Minibinder mutations against citrate lyase acyl carrier protein

The target is the citrate lyase acyl carrier protein from Mesoplasma.

Target sequence: MKITKKAMAGSVESGDILVTLEPSTTDKLDIVLTSTFDKQYHKNILDVAEQQLAALNITSGKVILNDQGALPGAIRARIITAVDRMGDAQ

Starting binder: MTKEELLKEIEERLEIVKDFPEYPMYKMQFEIVMSMYNNLNGDPDKERETKIHAKVLLMMLEEFIEENQ

Backbone model:
Amino acid sequence: MKITKKAMAGSVESGDILVTLEPSTTDKLDIVLTSTFDKQYHKNILDVAEQQLAALNITSGKVILNDQGALPGAIRARIITAVDRMGDAQ
Amino acid sequence: MTKEELLKEIEERLEIVKDFPEYPMYKMQFEIVMSMYNNLNGDPDKERETKIHAKVLLMMLEEFIEENQ
């Protein structure tokens, strides 16, 4: 499935993550991460996000993650919610 | 699953994992889920989001328990 519409879930509050989905002109899945954690932990956040996007069959588009210390469950849940909202908006 | 069923399933699994080093993380995620349920204010979109958080936590607990059997 491609990201076809802009959708958002979550917030930039402490302990949360803001997930933004944007359409892209490429056939690639592009994940951009900003986090308050150090750079070595960024791979852990990206791995959780990639696994959840793969589980949802997202193959292309731009996913912008603005993490303020989210736990893995919050990362997964916000991604699911954003994708659900993309489908609802049509 | 209803809210009550989800929370019961989570609590049972939290008890199973309470002696693991990972327990504080799962407990904190559960506390976040409970806080979200306490702040629904009758908003169906918040309820939908909160159920997603609860289902994710349950799935993560189930996977952890299976991996550590």

All structures and binding effects here are computed, not measured, and may be mistaken.

Step 1. After R48→L, the predicted affinity is lower than that of the starting binder, which remains the template (the best design so far). Binder R48, on helix 3, forms salt bridges with target D84 and D88, whereas leucine finds no lasting partner. Binder M60 gains contact with target R76, and binder E49 loses target T81. A greasy side chain may be a poor neighbour for the aspartates.

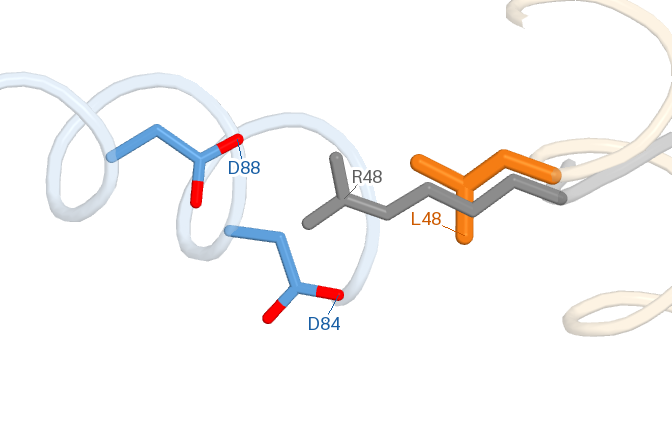
R48→L beside target D84 and D88, with the old side chain gray, the new one orange and target residues blue. Only one of the repeated predictions is pictured each time, with dashes for its possible hydrogen bonds; the text follows the consensus of the predictions, so the two can differ.

Step 2. The H53→F variant should bind more tightly, and it becomes the template. On helix 3, histidine lies against target A77 and R78, while phenylalanine lies against A74 and A77. The small alanines probably leave room for a flat ring, though the contacts alone do not explain the gain.

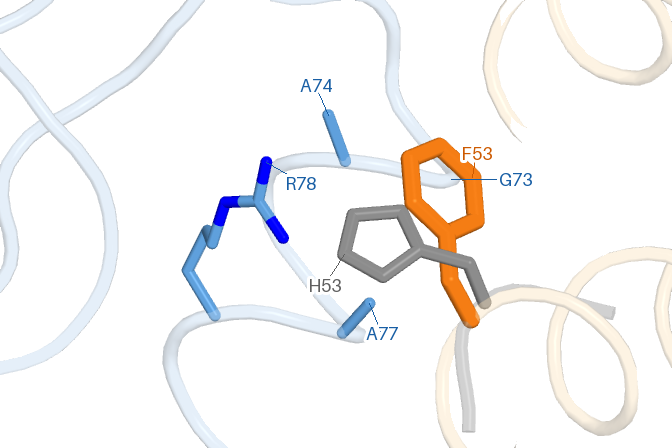
H53→F with target G73, A74, A77 and R78.

Step 3. With R48→W/V56→S, the binder is expected to bind far less readily, and the template stays. No reliable complex emerges. In the template, R48 pairs with target D84, and V56 on helix 3 covers target G73, R76 and A77. Losing a charge to a bulky ring or making a nonpolar contact polar could each be costly.

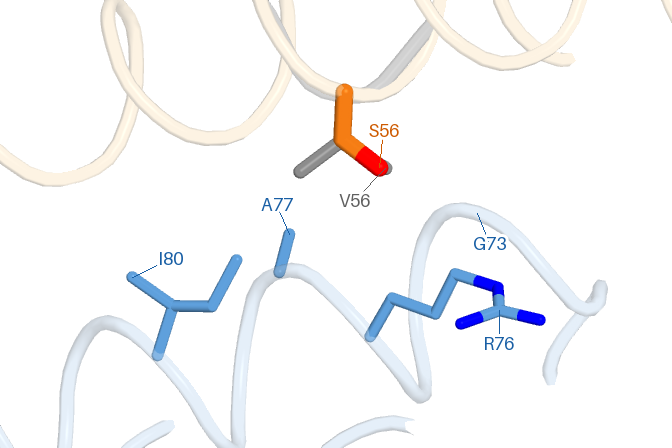
V56→S laid onto the earlier design's pose, with target G73, R76, A77 and I80.

Step 4. After I52→T, the predicted affinity is about the same, so I52 is retained. This helix 3 isoleucine touches target A77, I80 and T81, and threonine keeps A77 and I80. Binder R48 loses its bridge to target D84, and like charges approach: binder D45 near target D88, binder R48 near target R85. Threonine's similar branching near the backbone may preserve enough of the fit.

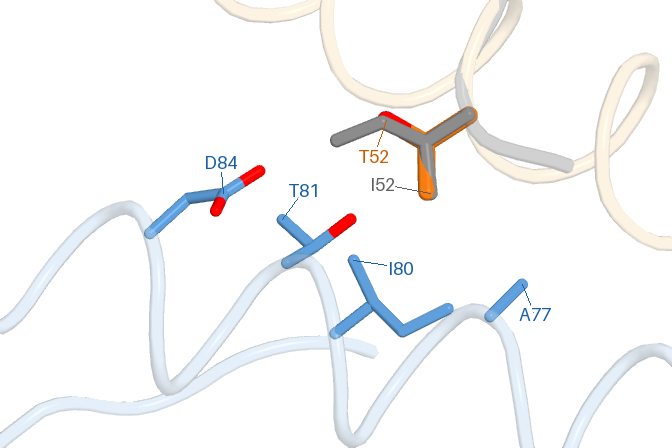
I52→T with target A77, I80, T81 and D84.

Step 5. The Q29→R/R48→W variant should bind much less tightly and is dropped. Its placement on the target is uncertain. In the template, Q29 on helix 2 rests on target L71 and hydrogen bonds to the G73 backbone, while R48 pairs with target D84. Tryptophan at 48 is shared with step 3, which makes it a suspect, but neither step tests it alone.

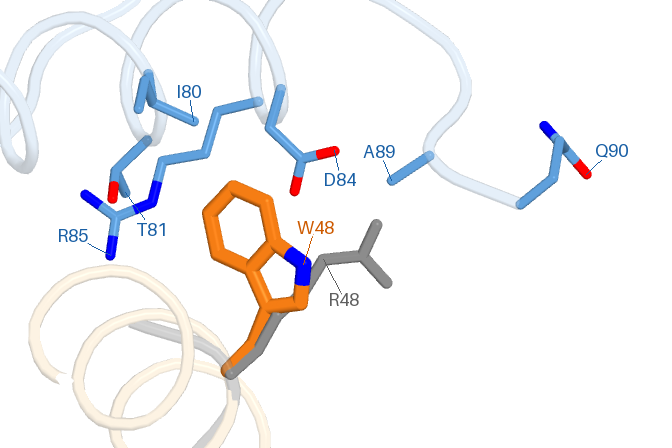
R48→W laid onto the earlier design's pose, with target I80, T81, D84, R85, A89 and Q90.

Step 6. Carrying E49→A, the binder is predicted to bind far less readily, so E49 stays. This helix 3 glutamate forms salt bridges with target R78 and R85, whereas alanine only grazes T81 and R85. An acid that engages both arginines appears to be a main anchor.

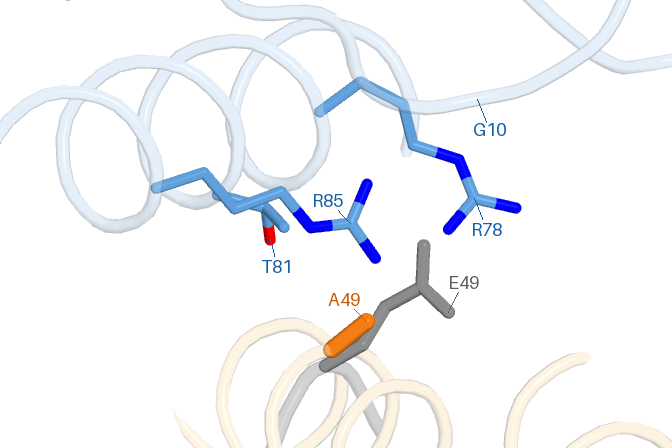
E49→A with target G10, R78, T81 and R85.

Step 7. After Q29→L, the computed affinity is lower, and the template is unchanged. Leucine touches target L71 and G73, but its side chain cannot make glutamine's hydrogen bond to the G73 backbone. Binder I52 also trades target A77 for D84, and binder M60 loses target P72. Nonpolar contact seems an inadequate substitute for a hydrogen bond acceptor here.

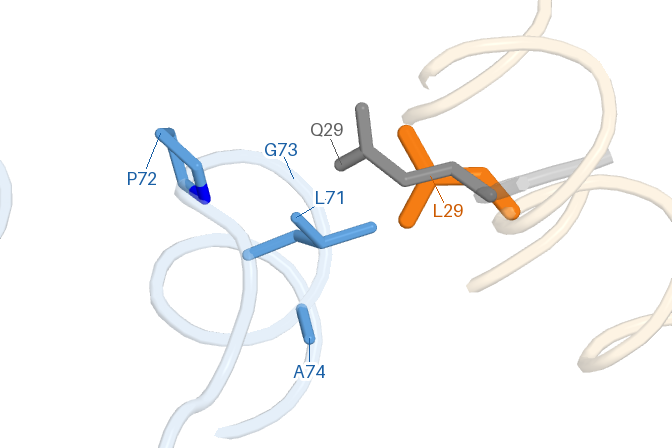
Q29→L with target L71, P72, G73 and A74.

Step 8. The R48→K/M60→W variant should bind far less tightly and is set aside. The prediction settles on no dependable arrangement. In the template, R48 bridges to target D84, and M60 on helix 3 lies over target P72, G73 and R76. Lysine preserves the charge, so rigid tryptophan crowding that surface is a plausible cause, but the two mutations are not separated.

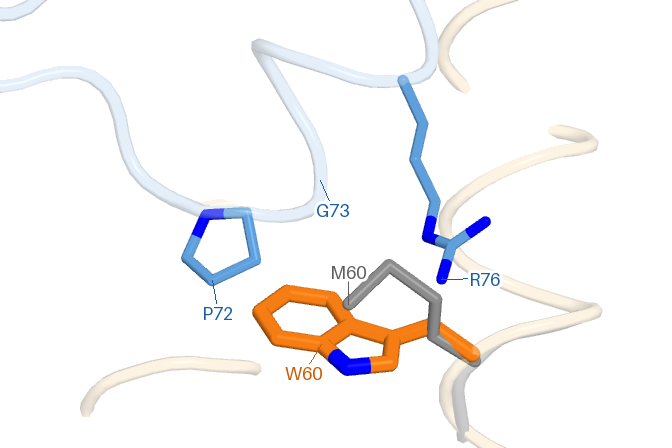
M60→W with target P72, G73 and R76.

Step 9. With E49→R, the binder is expected to bind far less readily, and glutamate is kept. No credible binding position is found. The mutation puts a positive charge where E49 pairs with target R78 and R85, probably turning attraction into repulsion. This agrees with step 6.

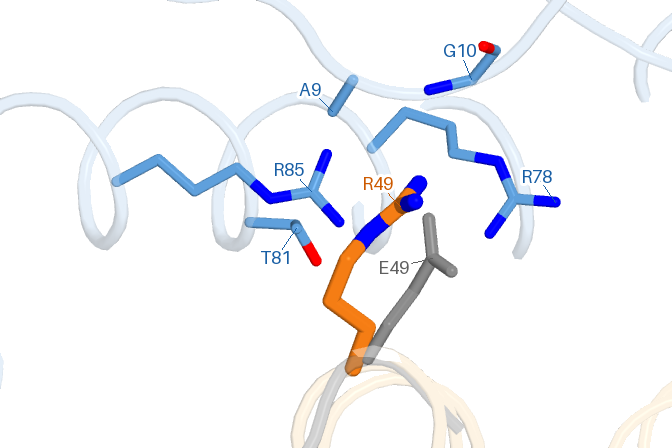
E49→R laid onto the earlier design's pose, with target A9, G10, R78, T81 and R85.

Step 10. After Q29→F/M59→Y, the predicted affinity is much lower, and neither mutation is kept. The modelled complex is too uncertain to read contacts from. In the template, Q29 touches target L71 and bonds to the G73 backbone, while M59 on helix 3 just brushes target R76. Phenylalanine cannot supply that bond, as with leucine in step 7, but the tyrosine may also contribute.

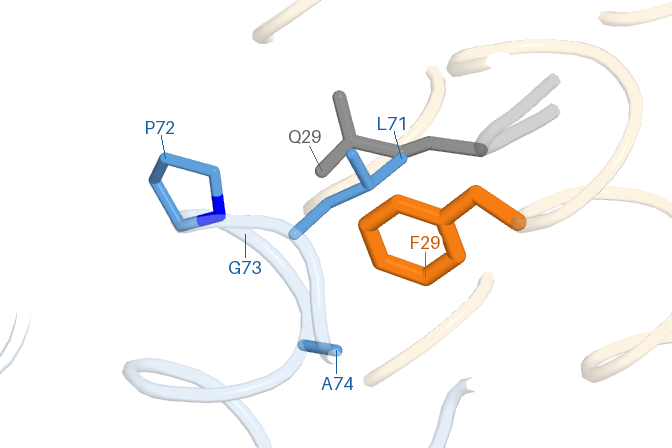
Q29→F with target L71, P72, G73 and A74.

Step 11. The D45→H variant should bind about as well as the template, which stays in place. D45 on helix 3 forms a salt bridge with target R85, while histidine holds no persistent contact. Binder I52 also loses target T81. The bridge appears dispensable, perhaps because binder E49 already engages R85.

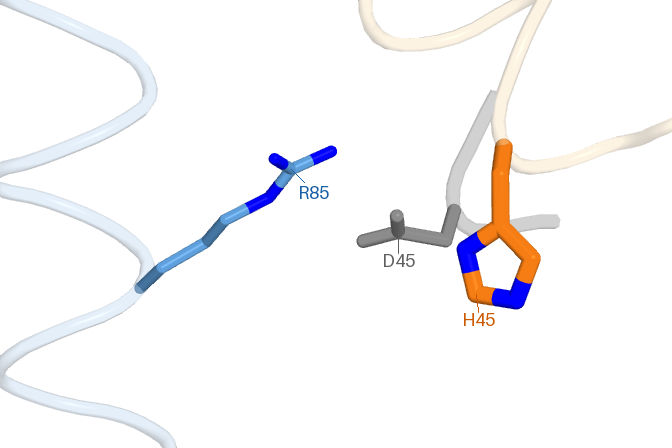
D45→H with target R85.

Step 12. Given Q29→E, the binder is predicted to bind more readily, and this variant becomes the template. Glutamate keeps the contact with target L71 and the hydrogen bond to the G73 backbone. It also nestles against G73 and bonds to the A74 backbone. These residues begin a target helix, where free backbone NH groups and a partial positive charge would be expected to welcome a carboxylate.

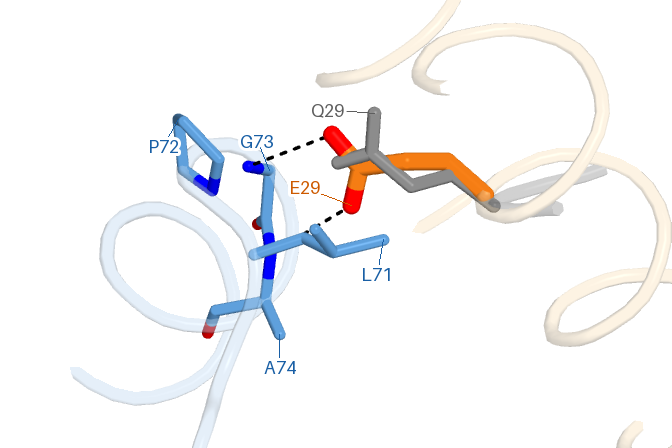
Q29→E with target L71, P72, G73 and A74.

Step 13. After E49→W/I52→H, the computed affinity is far lower, and the template stands. The variant has no trustworthy docked structure. In the template, E49 pairs with target R78 and R85, and I52 fits against target A77, I80 and T81. Going by steps 6 and 9, losing the acid could suffice, so the effect of histidine at 52 is unknown.

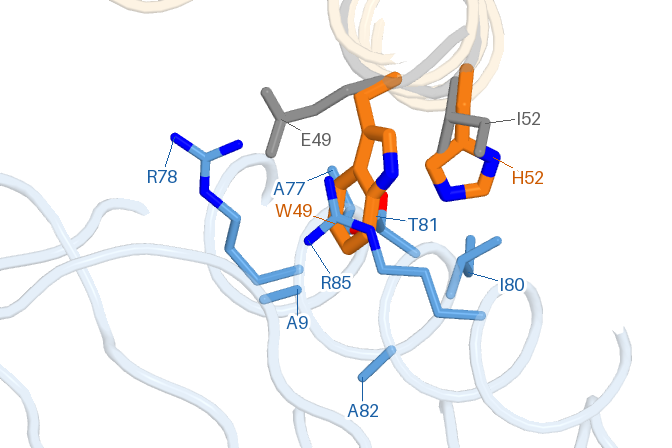
E49→W/I52→H laid onto the earlier design's pose, with target A9, A77, R78, I80, T81, A82 and R85.

Step 14. The I52→M variant should bind less tightly and is not carried forward. Methionine keeps target A77 and I80 but loses T81, and binder R48 loses its bridge to target D84. Threonine did likewise without a clear penalty. Here, though, binder E29 also loses its close fit to target G73 and its bond to A74, while binder F53 gains target R78. The longer, unbranched side chain may seat the binder differently.

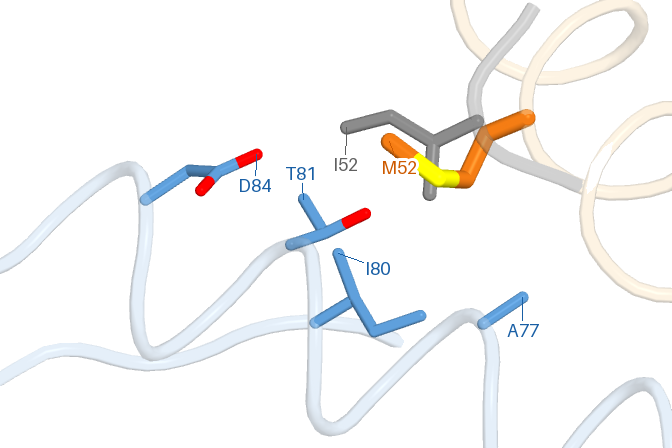
I52→M with target A77, I80, T81 and D84.

Step 15. With R48→A, the binder is expected to bind much as before, and the template keeps R48. Alanine gives up the salt bridges with target D84 and D88 and has no regular partner. Binder F53 gains target R78, binder I52 loses target T81, and binder E29 again loses its fit to G73 and its bond to A74. The bridges therefore seem optional, and those E29 losses cannot alone explain step 14. The contacts do not show why leucine at 48 fared worse, though it was tried on an earlier template.

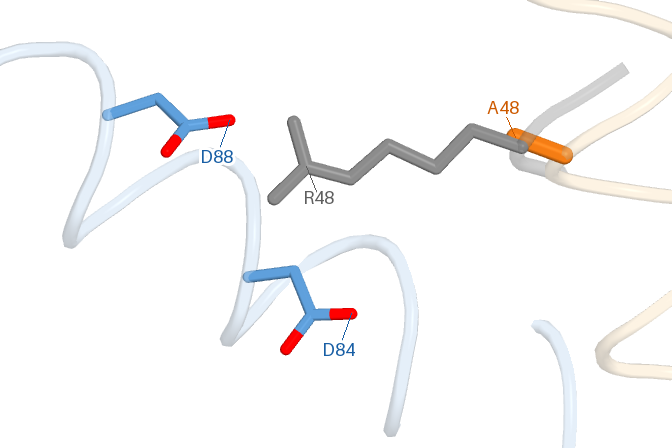
R48→A with target D84 and D88.

Step 16. After V56→A/M60→F, the predicted affinity is far lower, and both mutations are discarded. No convincing complex is obtained. In the template, V56 covers target G73, R76 and A77, and M60 covers target P72, G73 and R76. Alanine might leave a gap and phenylalanine might crowd the surface, echoing steps 3 and 8, but neither is isolated.

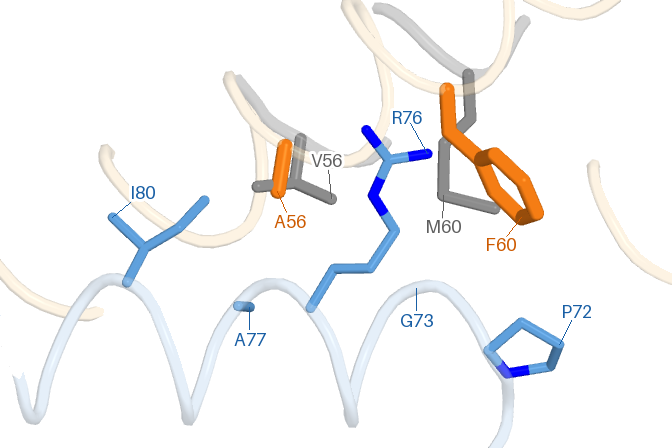
V56→A/M60→F with target P72, G73, R76, A77 and I80.

Step 17. The F53→H/M59→E variant should bind more tightly, and it becomes the template. Histidine keeps phenylalanine's contacts with target G73, A74 and A77 and adds hydrogen bonds to R78 and the A74 backbone. Position 59 has no stable target contact before or after. Binder M36 on helix 2 gains target R78, binder E49 gains target T81 and a bond to the G10 backbone, and binder M60 loses target R76.

This reverses the mutation favored in step 2. Histidine may fit better now that E29 is present, or E59 may help through longer-range attraction to the target's arginines. The gain belongs to the pair.

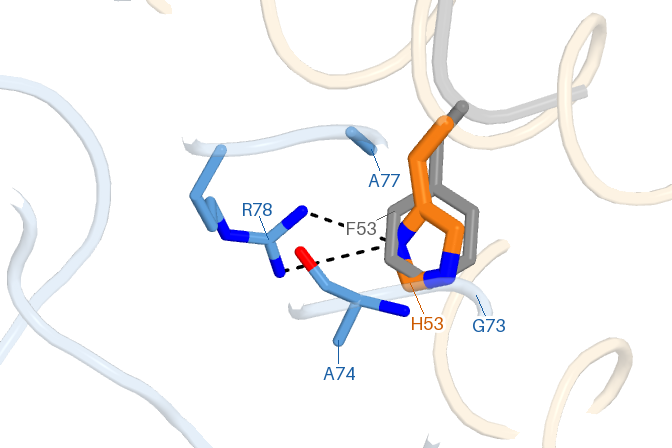
F53→H with target G73, A74, A77 and R78.

Step 18. Bearing V56→I, the binder is predicted to bind about as readily as before, so V56 stays. Isoleucine retains target G73, R76 and A77 and also reaches I80. The site seems to accommodate a slightly larger branched side chain without rewarding it.

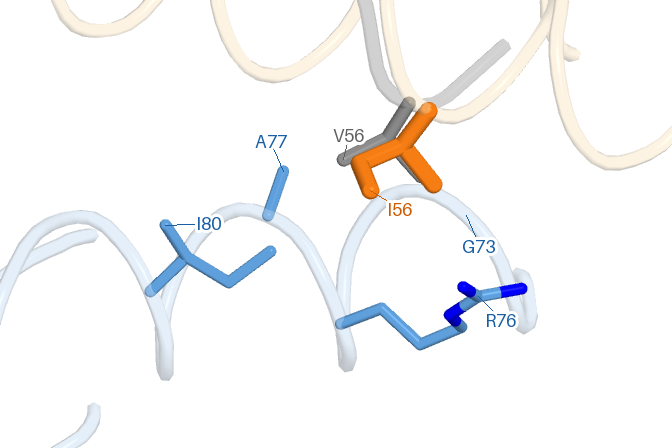
V56→I with target G73, R76, A77 and I80.

Step 19. After E49→D, the predicted affinity is lower, and the template is retained. Glutamate forms salt bridges with target R78 and R85, touches T81 and bonds to the G10 backbone. The shorter aspartate keeps only the R85 bridge. Binder M36 also loses target R78, and binder R48 comes near the like-charged target R85. Reach appears to matter as well as charge.

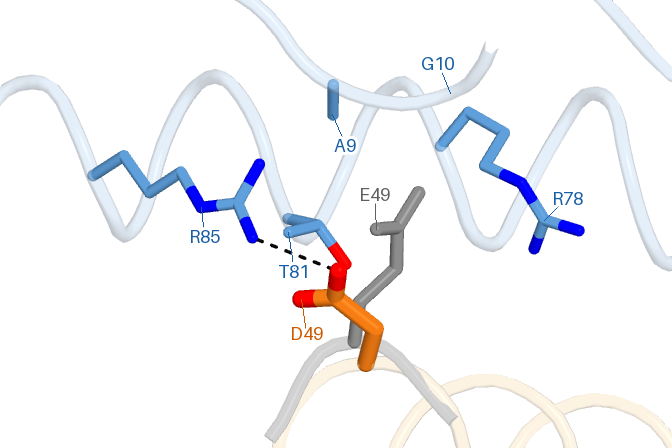
E49→D with target A9, G10, R78, T81 and R85.

The best design is the template from step 17, which differs from the start by Q29→E/M59→E. It is predicted to bind far better than the starting binder, with a confidently modelled interface.

Final binder: MTKEELLKEIEERLEIVKDFPEYPMYKMEFEIVMSMYNNLNGDPDKERETKIHAKVLLEMLEEFIEENQ

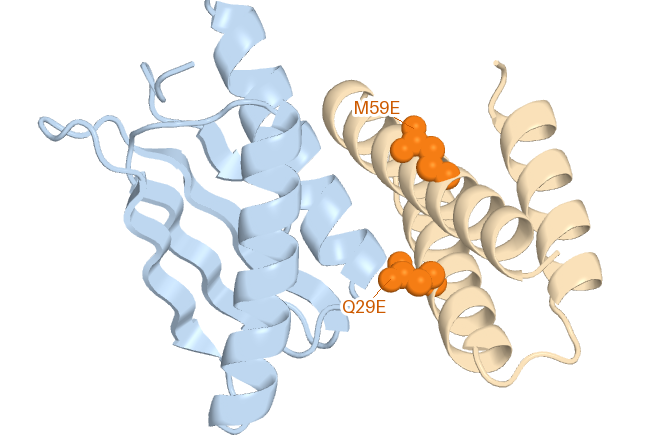
The final complex, with the target pale blue, the binder pale orange and side chains that differ from the start as orange spheres.

Against this target, the predictions favor two well-placed glutamates. Binder E49 spans target R78 and R85, and shortening it, removing its charge or reversing the charge all lower predicted affinity. Binder E29 meets the backbone at the start of the target helix, around G73, where it does better than glutamine, and leucine does worse.

Between them, the predictions favor compact, branched side chains along the target face from G73 to T81: isoleucine or threonine at binder 52, rather than methionine, and valine or isoleucine at 56. A ring at 53 lies over target A74 and A77, with histidine favored in combination with E29 and E59. Binder M25, M28 and M36 touch target P72, L71 and R78 respectively, but are never varied.

The salt bridges from binder 45 and 48 appear individually expendable, though leucine at 48 is disfavored. Aromatics at 29, 48, 59 or 60, arginine at 29 and smaller residues at 56 call for caution. They occur only in double mutants with much weaker predicted binding, so their separate effects remain unknown.